Side-chain variants of a nanobody designed against a MazG domain protein

The starting design was a nanobody (VHH) set against a largely helical surface of its target, the NTP pyrophosphohydrolase MazG putative catalytic core domain-containing protein.

Target sequence: MSINNLEVFEVARIADSLTHLQATIYRGNVEAGWWKNIATGVAHPRGDVTLILSKLALVHSEVSEAVEGVRKGLLDDHLKERPMAEVELADAIIRAFDLAGHEGWDLAGAIIEKLYYNSKRADHKIENRMAEGGKKA

Starting nanobody: EVQLVESGGGLVQAGGSLRLSCAASGFLVSRNPMYWYRQAPGKQRVVVASIISEDFTTYSNSVKGRFTISRDNAKNTVYLQMNSLKPEDTAVYYCARPANEGLEPGYHWGQGTQVTVSS

Modelled complex:
Amino acid sequence: MSINNLEVFEVARIADSLTHLQATIYRGNVEAGWWKNIATGVAHPRGDVTLILSKLALVHSEVSEAVEGVRKGLLDDHLKERPMAEVELADAIIRAFDLAGHEGWDLAGAIIEKLYYNSKRADHKIENRMAEGGKKA
Amino acid sequence: EVQLVESGGGLVQAGGSLRLSCAASGFLVSRNPMYWYRQAPGKQRVVVASIISEDFTTYSNSVKGRFTISRDNAKNTVYLQMNSLKPEDTAVYYCARPANEGLEPGYHWGQGTQVTVSS
């Protein structure tokens, strides 16, 4: 069922859940000191390009770990009953929401808007594929 | 600082119309999904409309076809046009925006505007 078939309360529930998740993750990392200079105690500013790029690189590293987990069929070292790829993807999502919390980005809204955009494009593609023989390549 | 200020509520007879306004400051309504909630006496606050983008608006079944959410990006204002009002539409109406900065989860809310529909 595509997002453009959801009632407003379902859209709002998704937004509320993701916004709460972002705040929960970010608060935890602020309280742990990850968003301040350890030596000075000064909070890192928003919009710092080098810092943002470094945080994005850490998201990349979690995805790379997920790839390795799939390639080797590994379980997670710490959450030992879970596939490594599942945990590394969770880590990537956690890092993305932490960065968004720090920057004040509306990640929840962006996700909802993108799901709508994709559902319109995907619906069009499915119809075209069926009309044109539905080939993969 | 994020602020939301609702206006346009009042007393109206059943079948009538009202247009609510939500003046926003501290952020751009063009870049943020916006919501209208309402809270009837003794009931929980519930969402009735959302505007995600100009071509993506959603409504609760109870107001679909009667209410229209829109925005004027130049005025940084969101509207709720309410037509064919019914007594069950009586509530305090709030506009809302996700709290996507800082440490507080949830939404930024306005103070609300009272809509009373007489039978």
């Amino acid at each position: 069922m595509s997002i453009n078939n959801l009632e407003v309360f379902e859209v709002a529930r998704i937004a509320d859940s993701l916004t709460h998740l972002q705040a929960t993750i970010y608060r935890g990392n602020v309280e742990a000191g990850w968003w301040k200079n350890i030596a000075t105690g000064v909070a890192h500013p928003r919009g710092d390009v080098t810092l943002i790029l470094s945080k994005l690189a850490l998201v990349h590293s979690e995805v790379s770990e997920a790839v390795e987990g799939v390639r080797k069929g590994l379980l997670d070292d710490h959450l030992k009953e879970r596939p490594m790829a599942e945990v590394e993807l969770a880590d990537a999502i956690i890092r993305a929401f932490d960065l968004a919390g720090h920057e004040g980005w509306d990640l929840a809204g962006a996700i909802i808007e993108k799901l709508y955009y994709n559902s319109k494009r995907a619906d069009h593609k499915i119809e075209n594929r069926m009309a044109e023989g539905g080939k993969k390549a | 600082e994020v602020q939301l200020v609702e206006s346009g509520g009042g007393l109206v007879q059943a079948g009538g119309s009202l247009r609510l306004s939500c003046a926003a400051s501290g952020f751009l309504v063009s870049r943020n999904p916006m919501y209208w909630y309402r809270q009837a006496p003794g009931k929980q606050r519930v969402v009735v409309a959302s505007i995600i983008s100009e071509d993506f608006t959603t409504y609760s079944n109870s107001v679909k076809g009667r209410f229209t959410i829109s925005r004027d990006n130049a005025k940084n204002t969101v509207y709720l046009q309410m037509n064919s009002l019914k007594p069950e539409d009586t509530a305090v109406y709030y506009c809302a925006r996700p709290a996507n900065e800082g440490l507080e989860p949830g939404y930024h809310w306005g103070q609300g505007t009272q809509v009373t529909v007489s039978s």

All structures and binding outcomes here were computed, with no affinity measurements behind them. Residues are numbered sequentially along each chain, not by an antibody scheme.

In CDR1, Pro33 and Tyr35 rested on target Gly109 and Ala12. CDR2 covered a mostly hydrophobic patch including target Ile3, Val8, Val11, Ile112 and Tyr116, while framework Val47 and Asn61 met the stretch from target Glu7 to Ala12. CDR3 lay along the target helix from His20 to Val30. Each variant was built on, and compared with, the best design so far, termed the working design.

1. Pro98Tyr, in CDR3, was predicted to strengthen binding. Proline had only grazed target Thr19, whereas tyrosine lay against Asp16, Thr19 and His20 and hydrogen-bonded to the histidine. Binder Tyr35 also gained a hydrogen bond to target Asp16. The larger ring probably filled unused space along the helix, and the swap was kept.

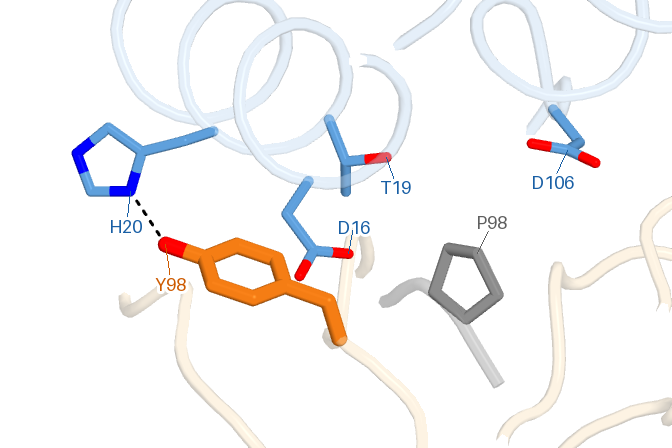
Pro98Tyr is shown with the old side chain gray, the new one orange, and target Asp16, Thr19, His20 and Asp106 blue. The close-ups each come from a single predicted structure, whose polar contacts are dashed; the text counts only contacts that most of the models share.

2. Asn100Gln ranked better and was carried forward. This CDR3 amide moved its contact from target Thr19 to Ala23, one helical turn along. The extra methylene may have given it a more comfortable reach without changing its polar character.

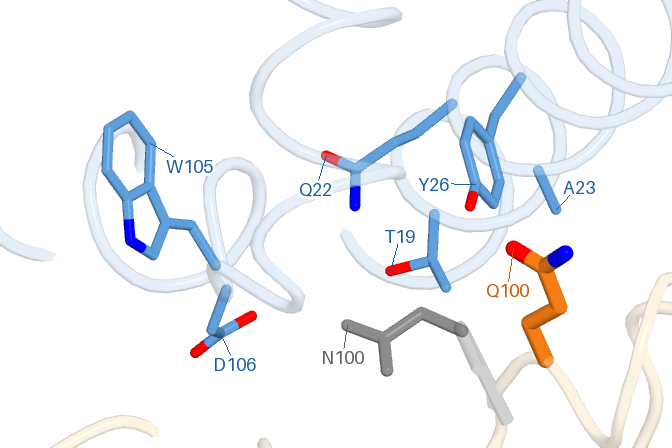
Asn100Gln is shown with target Thr19, Gln22, Ala23 and Tyr26.

3. Tyr98Glu/Pro105Asp gave a large predicted loss. The original rings had covered target Asp16, Thr19, His20 and Ala23, but the variant could not be placed reliably, leaving its contacts unknown. Lost packing and added negative charge near target Asp16 were both plausible causes.

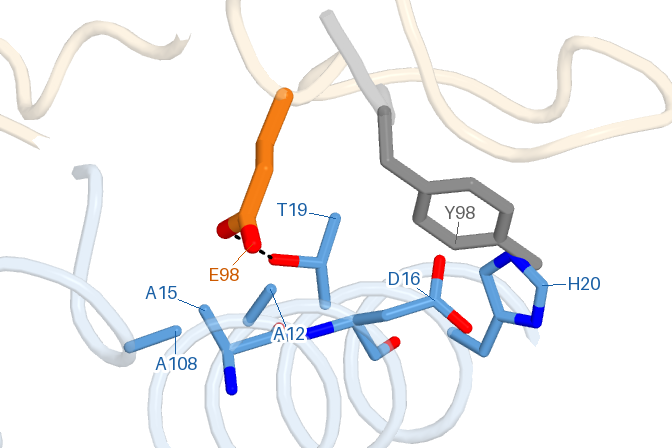
Tyr98Glu appears with target Ala15, Asp16, Thr19 and His20.

4. Tyr98Glu/Ala99Ile ranked far worse. Binder Ala99 had only brushed target Thr19, and again no dependable binding geometry emerged. The glutamate shared with the previous variant was the natural suspect, although it was never tested alone.

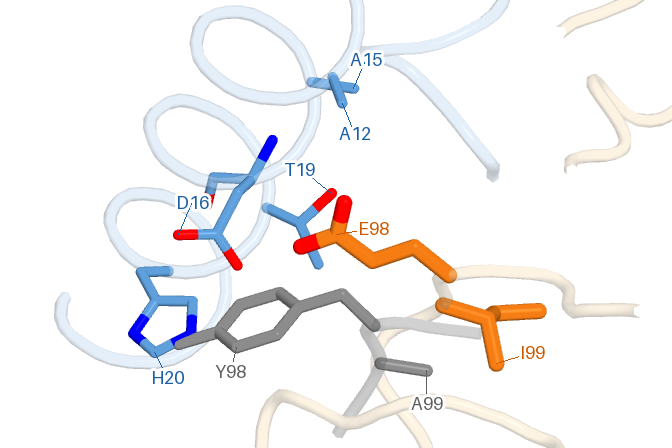
Tyr98Glu/Ala99Ile appears with target Ala12, Ala15, Asp16, Thr19 and His20.

5. With Arg31Ile, in CDR1, predicted binding was weaker. Both side chains made only marginal contact with target Asp106, so local contacts did not explain the result. Among several shifts elsewhere, binder Tyr35 lost its hydrogen bond to target Asp16, which may have contributed.

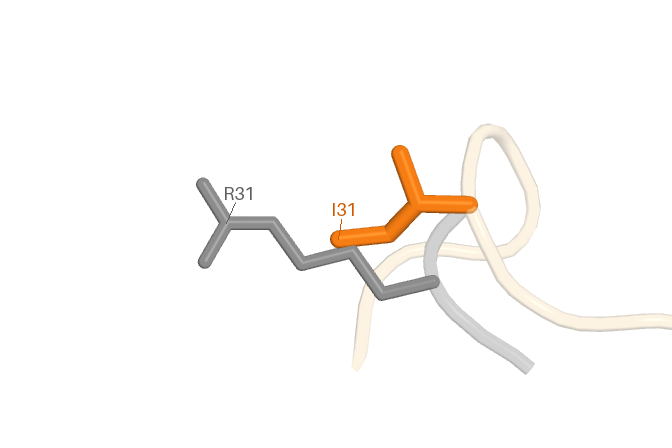
Arg31Ile is shown with no target residue near enough to draw.

6. Ser53His/Gln100Trp was predicted to weaken binding greatly. Histidine preserved the CDR2 contact with target Glu113, and tryptophan touched target Thr19 as well as Ala23. However, binder Leu103 left target Val30, and binder Glu104 lost its salt bridge to target Arg27. Added bulk may have displaced CDR3, though neither swap could be blamed separately.

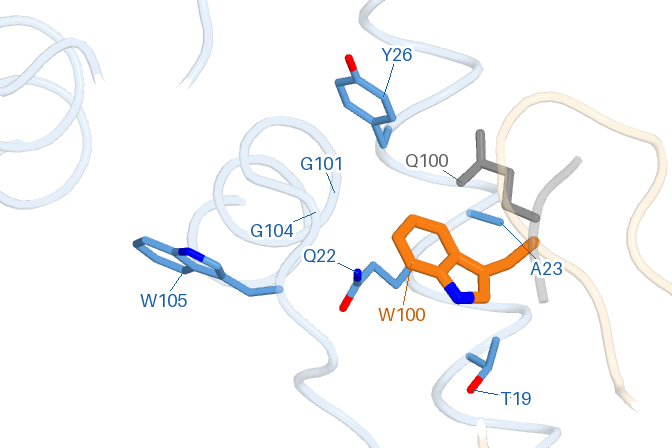
Gln100Trp is drawn among target Thr19, Gln22, Ala23, Tyr26 and Trp105.

7. Thr58Ile, in CDR2, ranked far worse. Isoleucine met the same target residues as threonine, Val8 and Val11, so its direct contacts offered little explanation. Although CDR3 gained contacts, binder Ile52 lost target Val11 and binder Tyr35 lost target Asp16. The site apparently preferred threonine's smaller size or its hydroxyl, despite the hydrophobic surroundings.

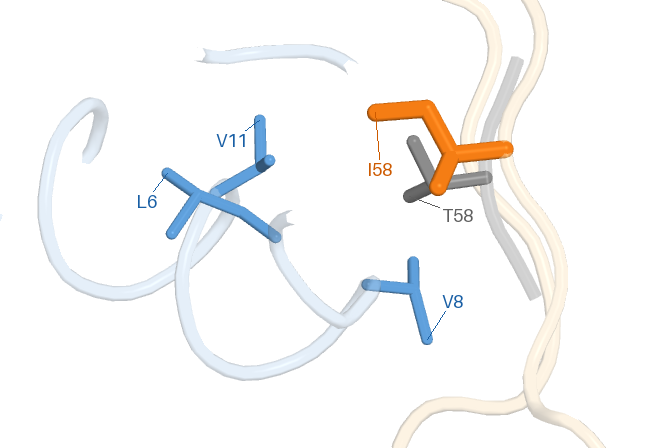
Thr58Ile is drawn beside target Leu6, Val8 and Val11.

8. Pro105Ala brought a predicted gain and entered the working design. Proline had rested on target His20 and Ala23, while alanine touched this helix only lightly. Binder Gln100, however, gained hydrogen bonds to target Gln22 and the backbone of target Gly101. Removing proline's constraint may have let CDR3 settle more favorably, although the same bonds had not rescued Thr58Ile.

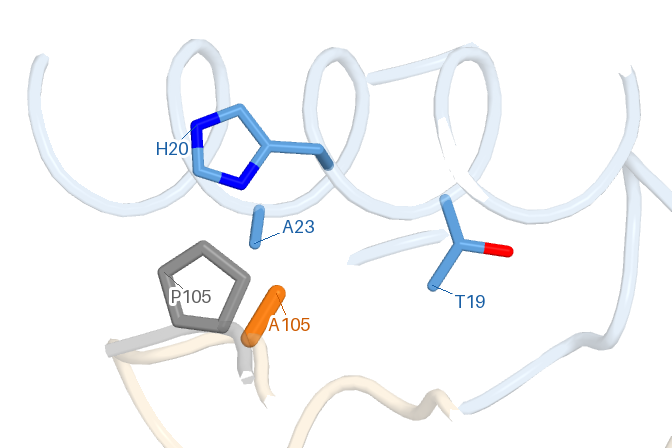
Pro105Ala is shown with target Thr19, His20 and Ala23.

9. Predicted binding was weaker for Pro33Glu/Tyr35Ala. Glutamate placed a negative charge near target Asp106, where proline had simply made contact, and alanine gave up tyrosine's packing against target Ala12 and hydrogen bond to Asp16. Repulsion, the missing ring or both could have outweighed new CDR2 hydrogen bonds to the target backbone.

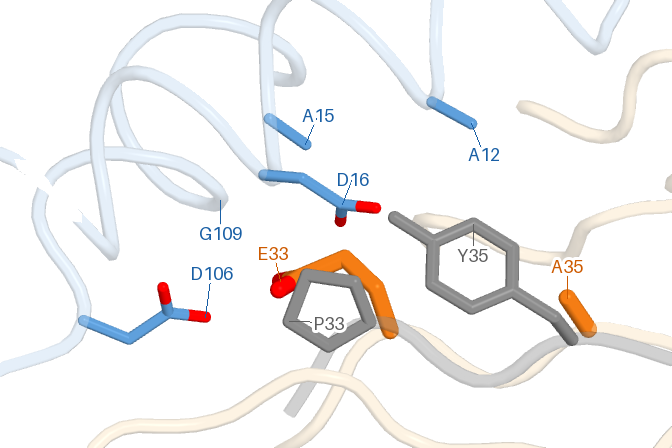
Pro33Glu/Tyr35Ala appears with target Ala12, Asp16, Asp106 and Gly109.

10. Arg31Asn/Pro33Arg ranked better, and both swaps were retained. Asn31 made no lasting target contact. Arg33, replacing a proline that had leaned on target Asp106, formed salt bridges with both Asp16 and Asp106, hydrogen-bonded to Thr19 and lay against Ala15 and Gly109. Binder Tyr59 also gained a backbone hydrogen bond with target Val8. Charge complementarity was a likely explanation, but the paired swaps left the credit unresolved.

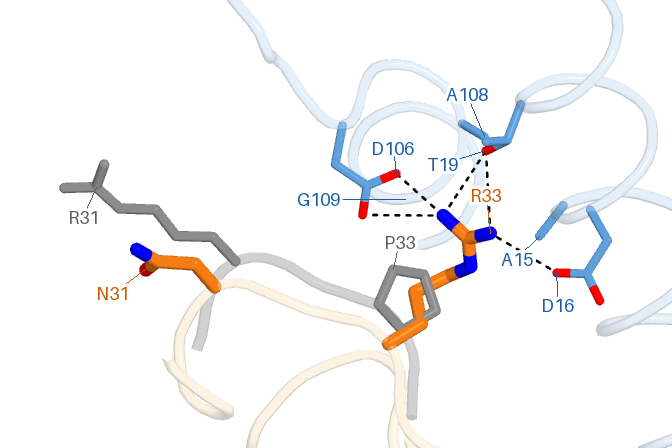
Arg31Asn/Pro33Arg appears with target Ala15, Asp16, Thr19, Asp106 and Gly109.

11. Tyr107Phe left predicted binding essentially unchanged and was not adopted. Removing the hydroxyl cost this CDR3 residue its hydrogen bond to target Asp16. That bond seemed dispensable, perhaps because binder Arg33 and Tyr35 already engaged the same carboxylate.

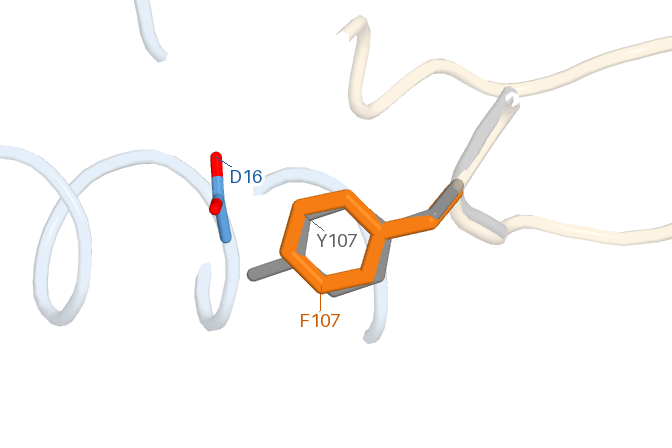
Tyr107Phe is drawn beside target Asp16.

12. Asp55Glu ranked about level with the working design, which kept aspartate. A glancing CDR2 contact with target Tyr116 became a backbone hydrogen bond. Such a bond needs no particular side chain, and it brought no evident benefit here.

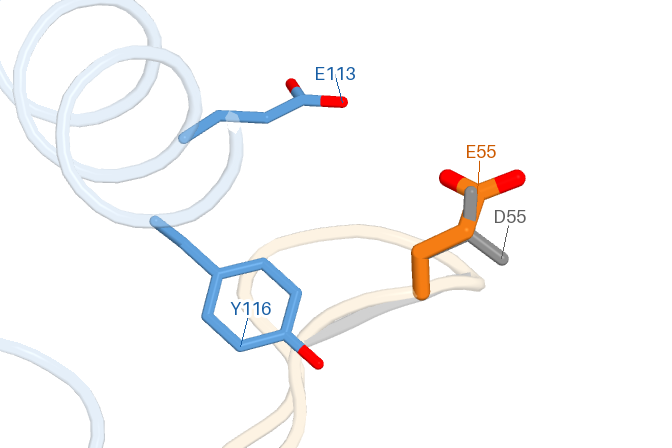
Asp55Glu is shown with target Glu113 and Tyr116.

13. Tyr59Leu produced neither a predicted gain nor a loss, so tyrosine stayed. The backbone hydrogen bond to target Val8 gave way to faint contact with Glu7 and Val8, while binder Phe56 picked up target Val11. These small changes may have offset one another.

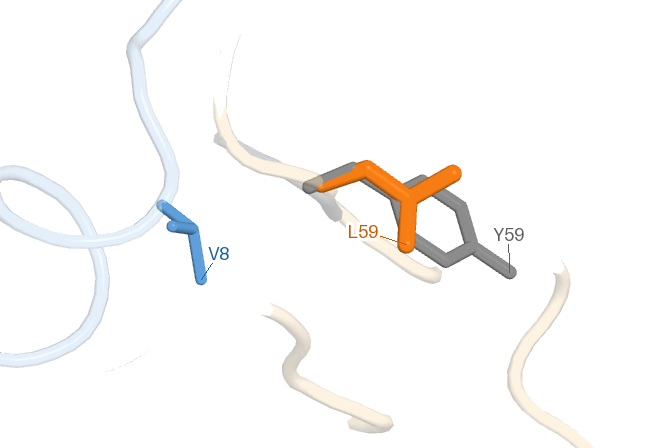
Tyr59Leu is drawn beside target Val8.

14. Arg33Pro/Tyr98Phe was predicted to weaken binding. Restoring proline removed the salt bridges to target Asp16 and Asp106 and the hydrogen bond to Thr19. Phenylalanine kept tyrosine's packing but lacked its hydrogen bond to target His20. The result suggested that these polar contacts mattered collectively, without separating the two positions.

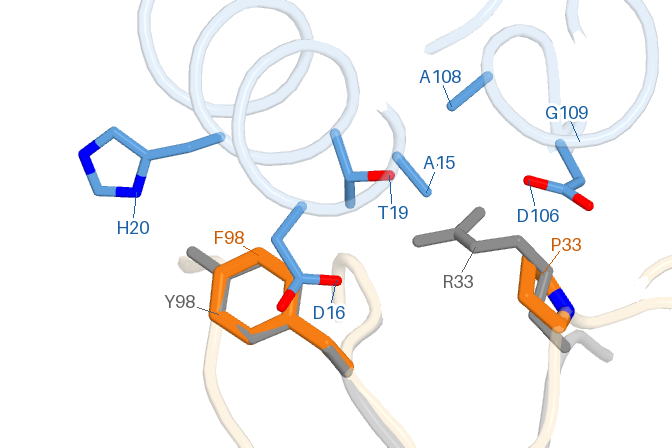
Arg33Pro/Tyr98Phe appears with target Asp16, Thr19, His20 and Asp106.

15. Asp55Phe made little difference to the ranking and was set aside. Aspartate had skimmed target Tyr116, and phenylalanine merely skimmed Glu113 and Tyr116. Tolerance of both acidic and aromatic residues suggested a position at the rim of the interface.

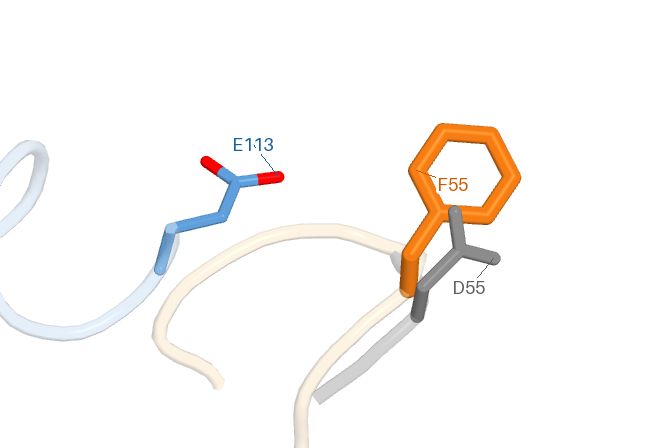
Asp55Phe is shown with target Glu113.

16. With Phe56Leu, predicted binding was about the same, and the working design stood. Leucine kept target Ile112 and Tyr116, lost Ile3 and Asn4, and gained Glu113. An aliphatic side chain apparently served this CDR2 site about as well as an aromatic one.

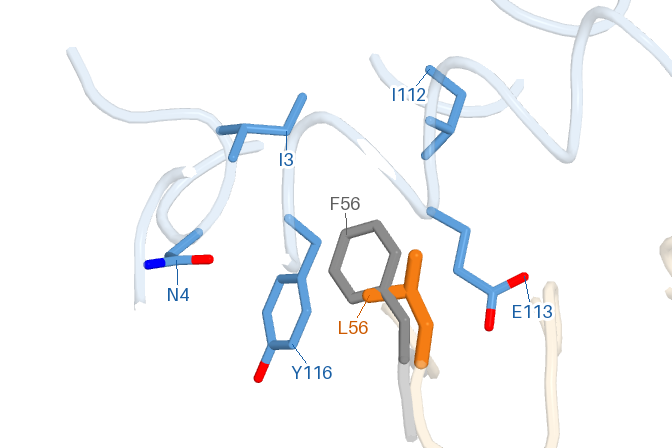
Phe56Leu is drawn among target Ile3, Asn4, Ile112, Glu113 and Tyr116.

The best design overall was variant 10, carrying Arg31Asn/Pro33Arg/Pro98Tyr/Asn100Gln/Pro105Ala. It ranked far better than the start, and its interface was predicted with confidence.

Final nanobody: EVQLVESGGGLVQAGGSLRLSCAASGFLVSNNRMYWYRQAPGKQRVVVASIISEDFTTYSNSVKGRFTISRDNAKNTVYLQMNSLKPEDTAVYYCARYAQEGLEAGYHWGQGTQVTVSS

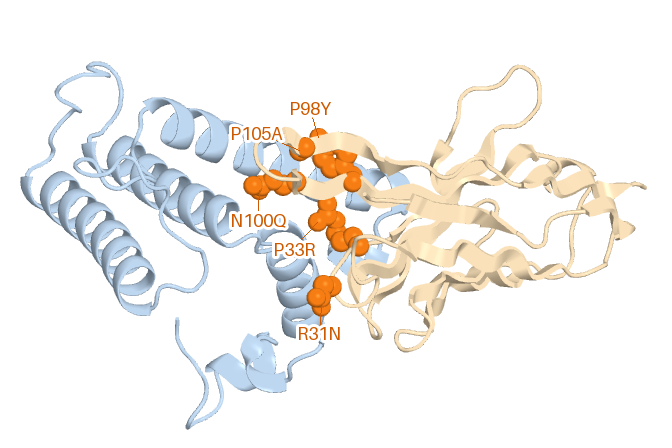
The whole final complex is shown with the target pale blue, the binder pale orange and side chains differing from the start as orange spheres.

Taken together, the predictions favored a binder that met the target's acidic Asp16 and Asp106 with positive charge and hydrogen-bond donors, as Arg33 and Tyr35 did, although neither position was varied alone. Along the adjoining target helix, single swaps supported tyrosine at binder position 98, glutamine at 100 and alanine over proline at 105. Binder Leu103 and Glu104 supplied hydrophobic contact and a salt bridge around target Arg27. The target's hydrophobic patch was served by binder Val47, Ile52, Thr58 and either phenylalanine or leucine at 56, while positions 55, 59 and 107 tolerated the swaps tried. The predictions disfavored isoleucine at binder position 31 or 58, along with paired swaps that put acids at 33, 98 or 105, removed the Tyr35 ring, stripped the polar groups from 33 and 98, or added bulk at 53 and 100.